User: The target is a DUF2218 domain-containing protein: MGMISASNAVRTATGMIRRLKPGYRLELLSFKKDRSVTITRLGPGSLVVAEAGFEHHRWEVGEDEALRLLRDAIDREFPRSHQLRFSVRQDAGAE

The starting binder is a nanobody, numbered sequentially along its chain: QVQLQESGGGLVQPGGSLRLSCAASGFALSNRNSRWYRQAPGEEREFVAFINAGGDYINYADSVKGRFTISRDNGKNTLYLQMNSLKPEDTAVYFCVAGAKYRRASWGQGTQVTVSS

Structure prediction before any mutation:
Amino acid sequence: MGMISASNAVRTATGMIRRLKPGYRLELLSFKKDRSVTITRLGPGSLVVAEAGFEHHRWEVGEDEALRLLRDAIDREFPRSHQLRFSVRQDAGAE
Amino acid sequence: QVQLQESGGGLVQPGGSLRLSCAASGFALSNRNSRWYRQAPGEEREFVAFINAGGDYINYADSVKGRFTISRDNGKNTLYLQMNSLKPEDTAVYFCVAGAKYRRASWGQGTQVTVSS
């Protein structure tokens, strides 16, 4: 469990996602943990992007679209955050 | 209506084998990325195996690699998990999961696998 700068969140998360093992997910959380953006890698070109907070979305898409959706989800869910919590863990399956 | 039904679970001794089946109805498995997850008592669910819609990419969790094989029979619209060299650590409820773009994934109810002496 770590912290990242919100201003660097897209760049930092992109690097983490490119190294993400299949079956693992990156979670980004607000400080209060009441909003989240989660990226799961299932395989090359197969990612799940999930958003839970001000909005609720789930996308199963390729890597390029996942990174675009990630940027949009971070902007929606963390508009006033200075820092975000992050973790990389085994995927538990999003509903 | 989209449904997934798992079968083939049971009690088996360490070193034994089981084959899990997951019959899909209401959609074609060849159009969905499909996967298996498992959940041991007191644990979070964990990824086990993945097969993409095209059938040309397959991946496994490190803990099952070399022992488990995911496969799909499109003619029967059924996903399989062949489990060999079973260990007590493999004891869990196993869930079949079919992905969906822009929608929640479809989950089966699960089938219990128990590996015990």
């Amino acid at each position: 469990m770590g912290m990242i700068s919100a201003s660097n969140a897209v760049r930092t998360a992109t690097g983490m996602i490119r190294r993400l093992k299949p079956g693992y997910r990156l979670e980004l959380l607000s400080f209060k943990k009441d909003r989240s953006v989660t990226i799961t890698r299932l395989g090359p070109g197969s990612l799940v992007v999930a958003e839970a907070g001000f909005e609720h979305h789930r996308w199963e898409v390729g890597e390029d679209e996942a990174l675009r959706l990630l940027r949009d989800a971070i902007d929606r869910e963390f508009p006033r955050s200075h820092q975000l919590r992050f973790s990389v863990r085994q995927d538990a399956g999003a509903e | 209506q989209v449904q997934l039904q798992e079968s083939g679970g049971g009690l088996v001794q360490p070193g034994g084998s089981l084959r899990l089946s997951c019959a899909a109805s209401g959609f074609a498995l060849s159009n969905r990325n499909s996967r298996w997850y498992r959940q041991a008592p007191g644990e979070e669910r964990e990824f086990v195996a993945f097969i993409n819609a095209g059938g040309d990419y397959i991946n496994y969790a490190d803990s099952v690699k070399g022992r488990f094989t995911i496969s799909r029979d499109n003619g029967k619209n059924t996903l399989y998990l062949q489990m060999n060299s079973l260990k007590p650590e493999d004891t869990a409820v196993y869930f079949c999961v079919a992905g969906a773009k822009y929608r929640r994934a479809s989950w089966g109810q699960g089938t219990q696998v128990t590996v015990s002496s």

Advisor: All structures and binding outcomes here are computed predictions, not measurements.

User: Take arginine in place of binder Phe50, which lies against target Leu42 and Ser46, and phenylalanine in place of Tyr102, which touches target Trp59 and hydrogen-bonds to Glu65. What happens to engagement?

Advisor: It is predicted to be far weaker, with no reliable pose. A charge beside Leu42 may be costly, as may losing the hydroxyl, but the effects can't be separated.

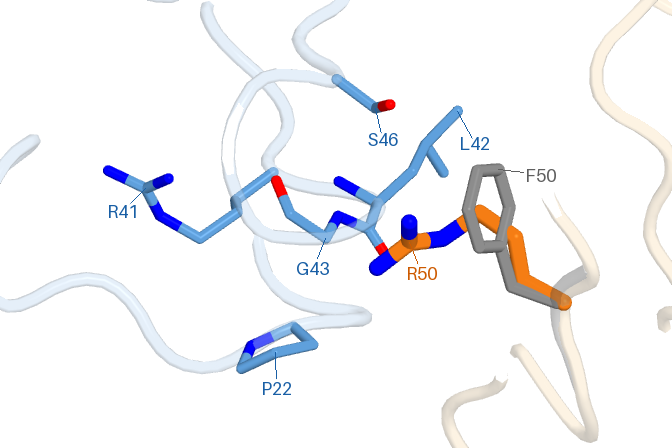
Arginine in place of Phe50 near target Leu42 and Ser46, with the old side chain gray, the new orange and the target blue. Here and below, any dashes link polar atoms that lie close in one sampled model; only those that persist from model to model count as bonds in the text.

User: Binder Arg35 touches target Leu42 and salt-bridges Glu60 near Arg58, while Arg104 rests on target Glu95. With glutamate at 35 and glycine at 104, does binding tighten or loosen?

Advisor: It loosens greatly in the prediction, and the pose becomes uncertain. Glutamate would plausibly repel Glu60, though glycine could also contribute.

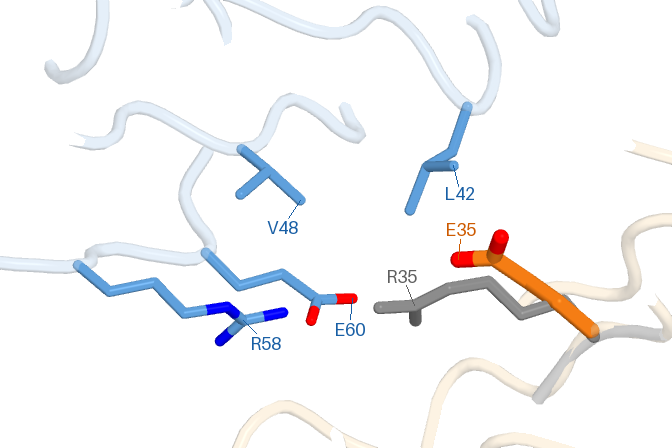
Glutamate in place of Arg35, with target Leu42, Arg58 and Glu60.

User: Claim: asparagine in place of binder Tyr102, beside target Trp59 and Glu65, beats the incumbent. Agree?

Advisor: Disagree; predicted binding is about equal, so the starting design stays. Asn102 touches and hydrogen-bonds to Trp59, perhaps offsetting lost bonds to target Glu65, Lys21 and Arg58. The ring seems dispensable.

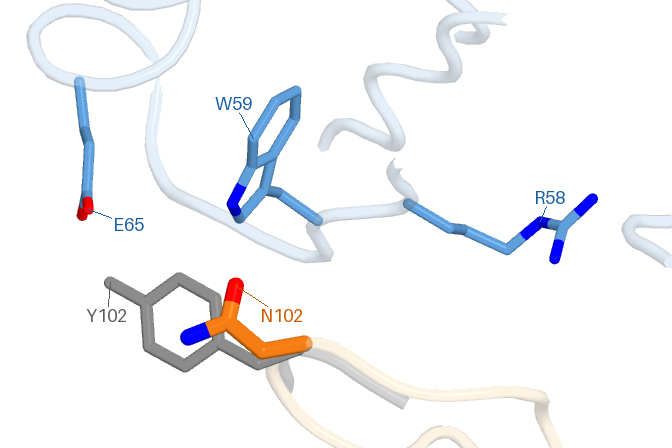
Asparagine in place of Tyr102, with target Trp59 and Glu65.

User: Predict the effect of histidine in place of binder Phe50, on target Leu42 and Ser46, with proline in place of Arg104, on target Glu95.

Advisor: Engagement is probably stronger, and this becomes the incumbent. His50 keeps the Leu42 contact, while Pro104 only grazes Glu95. Binder Phe47 now reaches Leu42, and binder Asn59 bonds to that residue's backbone. A smaller ring may let these neighbors settle, or proline may steady CDR3.

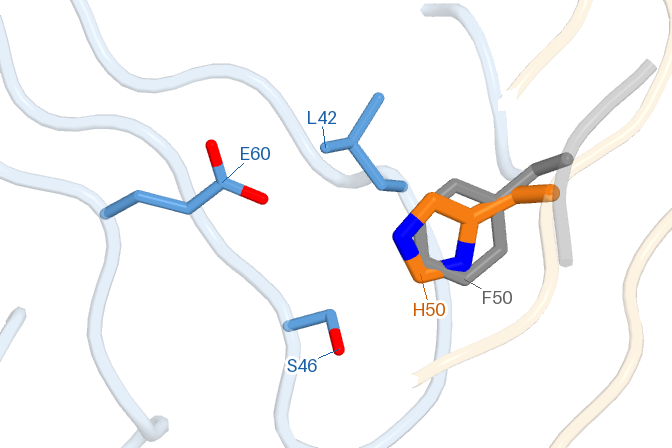
Histidine in place of Phe50, with target Leu42 and Ser46.

User: Binder Pro104 only brushes target Glu95. Does glycine in its place tighten or loosen binding?

Advisor: It loosens sharply, by the model's account, leaving no dependable pose. So faint a contact can't explain that. Since arginine and proline both support a pose, glycine may make CDR3 too flexible.

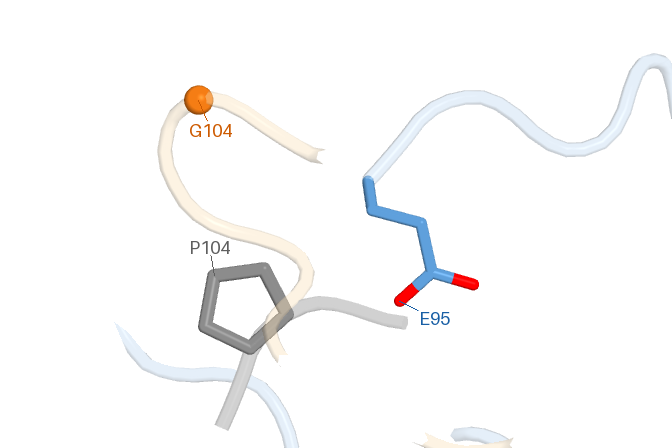
Glycine in place of Pro104, with target Glu95.

User: Binder Ala100 has a backbone hydrogen bond with target Arg58. Lys101 pairs backbones with target Glu60, touches Val61 and salt-bridges Glu65. Claim: glutamine at 100 and leucine at 101 bind better.

Advisor: Disagree; predicted binding is far worse, without a credible pose. Leucine can't form the salt bridge, and glutamine may crowd the backbone pairing. Either could be responsible.

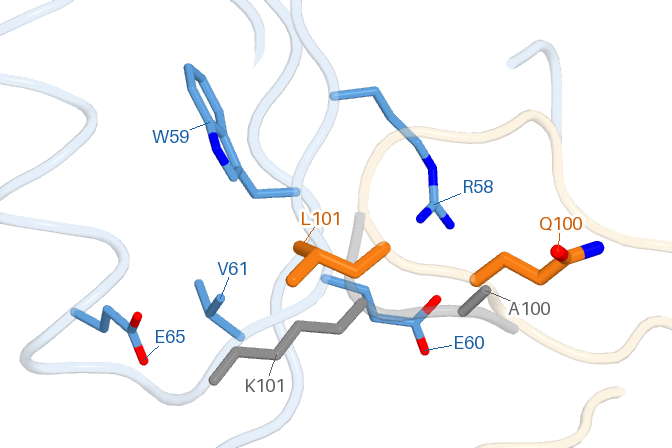
Glutamine in place of Ala100 and leucine in place of Lys101, with target Arg58, Glu60 and Glu65.

User: What do you expect from asparagine in place of binder Arg35, the partner of target Glu60, plus phenylalanine in place of His50, on target Leu42?

Advisor: Probably much weaker engagement, with no settled pose. The starting design accommodates Phe50, so suspicion falls mainly on the short, uncharged Asn35.

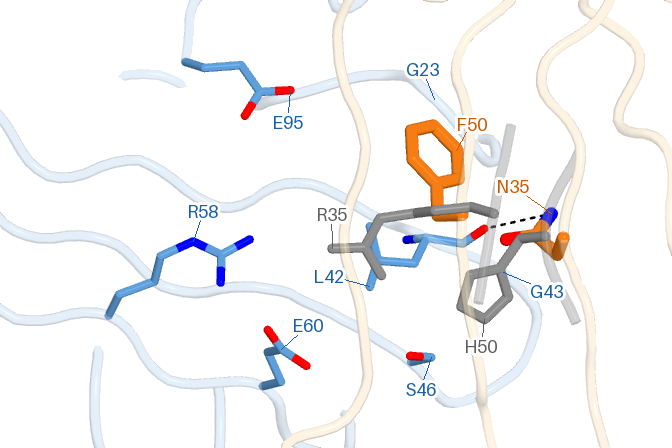
Asparagine in place of Arg35 and phenylalanine in place of His50, with target Leu42, Ser46 and Glu60.

User: Is binding tighter or looser with asparagine in place of binder Lys101, along target Glu60, Val61 and Glu65, and histidine in place of Tyr102, on target Trp59?

Advisor: Far looser, by the look of the prediction, which gives no trustworthy pose. Position 102 tolerates asparagine, so losing lysine's reach and charge is the likelier cause, though it isn't isolated.

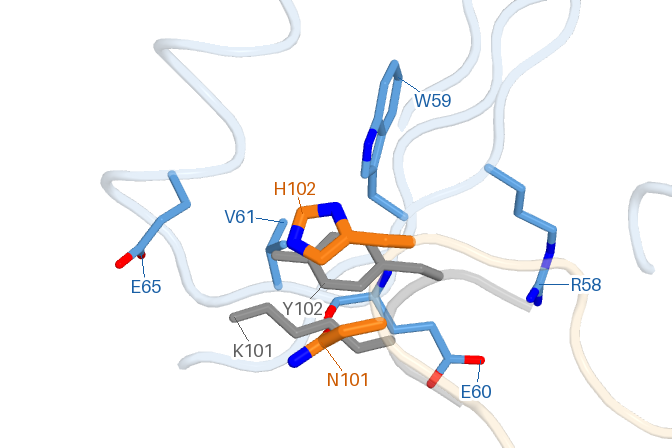
Asparagine in place of Lys101 and histidine in place of Tyr102, with target Trp59, Glu60 and Glu65.

User: Claim: isoleucine in place of binder Arg35, which meets target Leu42 and Glu60, improves on the incumbent.

Advisor: Disagree; it is predicted to bind far worse and finds no convincing pose. Isoleucine might suit Leu42, but apparently that can't replace the salt bridge to Glu60.

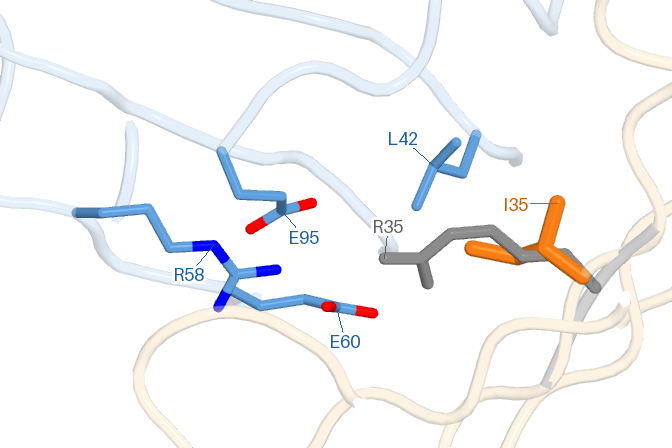
Isoleucine in place of Arg35, with target Leu42 and Glu60.

User: Binder Tyr57, in CDR2, rests on target Pro44. Predict the consequence of proline in its place.

Advisor: Probably stronger engagement, so Pro57 is carried forward. It still rests on Pro44, while binder Tyr37 loses its packing on target Asp91 and binder Asn59 its bond to target Leu42. The contacts don't explain the gain; proline may stiffen CDR2.

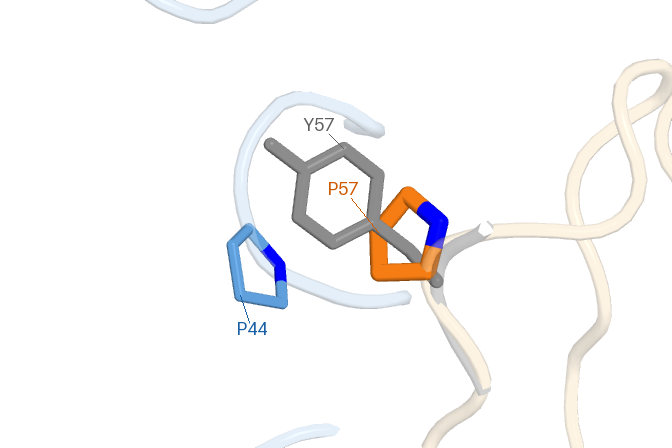
Proline in place of Tyr57, with target Pro44.

User: Binder His50 now touches target Leu42 and hydrogen-bonds to Ser46, while Gly99 skims target Glu60. With serine at 50 and glutamine at 99, is binding tightened or loosened?

Advisor: Greatly loosened, as modelled, with no reliable pose. Serine may be too small to cover Leu42, or glutamine too large for glycine's space.

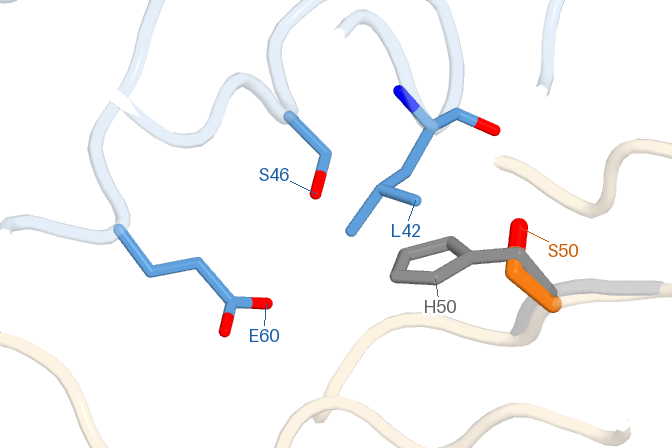
Serine in place of His50, with target Leu42 and Ser46.

User: Binder Arg35 now salt-bridges target Glu60 and Glu95, and still touches Leu42. Claim: lysine in its place binds better.

Advisor: Disagree; predicted binding is far worse, and the pose is uncertain. Positive charge alone seems insufficient. The site probably needs arginine's longer reach and broad, hydrogen-bonding guanidinium group.

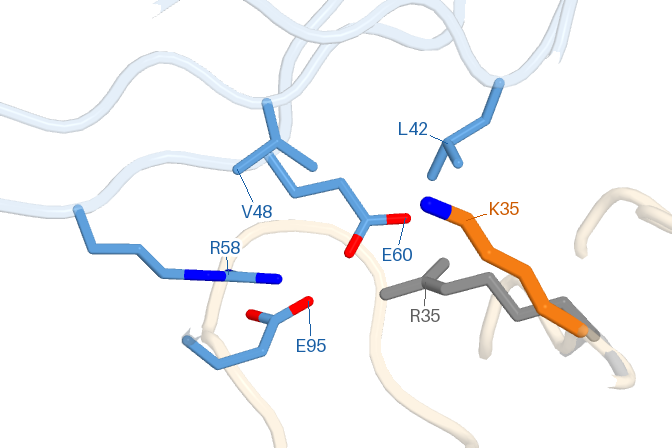
Lysine in place of Arg35, with target Leu42, Glu60 and Glu95.

User: What follows from phenylalanine in place of binder His50, on target Leu42 and Ser46, with arginine in place of Lys101, on target Glu60 and Val61?

Advisor: Probably weaker engagement, so the incumbent stays. Phe50 keeps its packing but can't hydrogen-bond to Ser46. Arg101 keeps the backbone pairing but leaves Val61, and binder Pro57 comes off target Pro44. Either mutation might account for the decline.

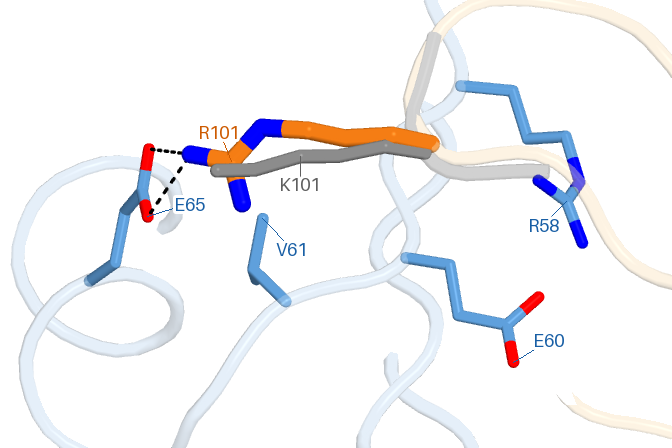
Arginine in place of Lys101, with target Glu60 and Val61.

User: Binder Arg103 has a backbone hydrogen bond with target Arg58, and Ala105 touches target Glu95. Do leucine at 103 and arginine at 105 tighten or loosen binding?

Advisor: The prediction is much looser binding, with no dependable pose. Arginine could in principle pair with Glu95, but its bulk, or the leucine, may disturb CDR3.

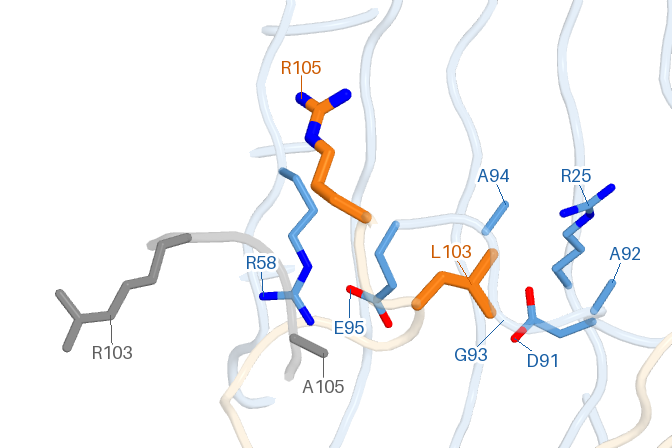
Leucine in place of Arg103 and arginine in place of Ala105, with target Arg58 and Glu95.

User: Binder Asn52 grazes target Ser46, and Asn59 lies on target Pro22 and Gly43. Claim: lysine at 52 and threonine at 59 make a better binder.

Advisor: Agree; it is predicted to bind better and becomes the incumbent. Lys52 hydrogen-bonds to the backbone of target Gly45. Thr59 keeps the packing and bonds to the backbone of target Leu42. These bonds plausibly outweigh the one lost between binder Asn33 and target Ser46, though neither mutation earns sole credit.

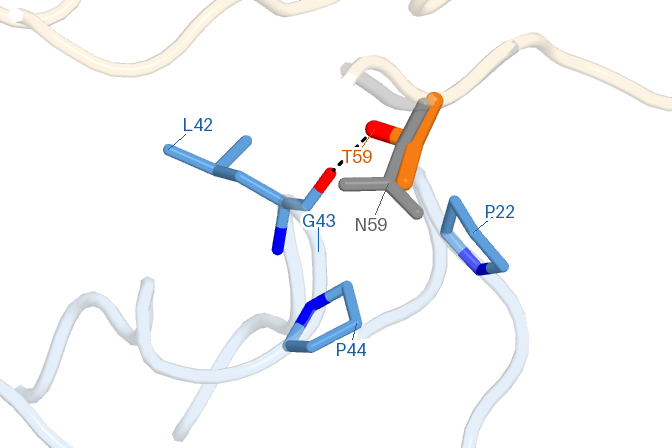
Threonine in place of Asn59, with target Pro22, Leu42 and Gly43.

User: Predict the consequence of arginine in place of binder Gly99, which only skims target Glu60.

Advisor: Probably far weaker engagement. Arg99 salt-bridges Glu60 and bonds to the backbone of target Arg58, but also sits near that residue's positive charge. Binder Ala100 and Arg103 lose their backbone bonds with Arg58, suggesting that the added bulk displaces CDR3.

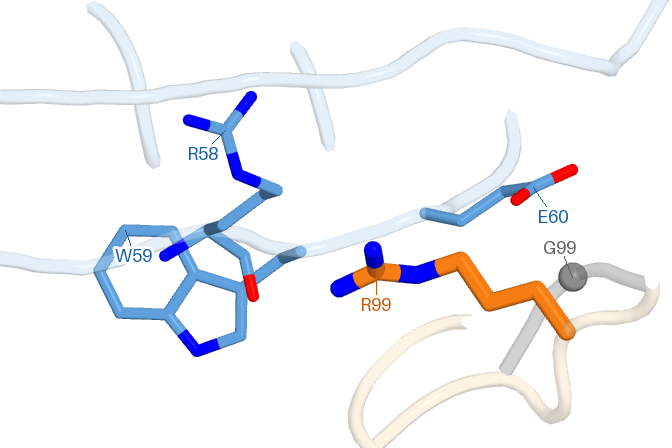
Arginine in place of Gly99, with target Arg58 and Glu60.

User: Which design is best overall, and what does this target want?

Advisor: The best carries His50, Lys52, Pro57, Thr59 and Pro104. It has a confidently modelled interface and is predicted to bind far better than the start: QVQLQESGGGLVQPGGSLRLSCAASGFALSNRNSRWYRQAPGEEREFVAHIKAGGDPITYADSVKGRFTISRDNGKNTLYLQMNSLKPEDTAVYFCVAGAKYRPASWGQGTQVTVSS

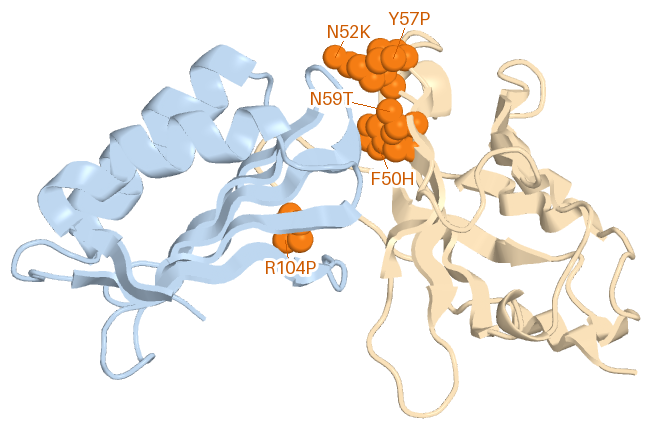
The final complex, with the target pale blue, the binder pale orange and side chains that differ from the start as orange spheres.

The predictions favor keeping binder Arg35 against target Glu60 and Leu42, with CDR3 running along target Arg58 to Val61. In that loop they favor glycine at 99, probably alanine at 100 and lysine at 101 near target Glu65, and proline at 104. Position 102, on target Trp59, accepts tyrosine or asparagine.

Around target Leu42 to Ser46, they favor a polar ring at binder position 50, proline at 57, and lysine at 52 with threonine at 59 to bond to the target backbone. Binder framework residues Tyr37, Arg45 and Trp107 meet target Asp91 to Gly93, and Asp62 pairs with target Lys21, though no step tests them.

The predictions argue against replacing Arg35, even with lysine, against glycine at 104, and against bulk at 99, even when it brings a new salt bridge.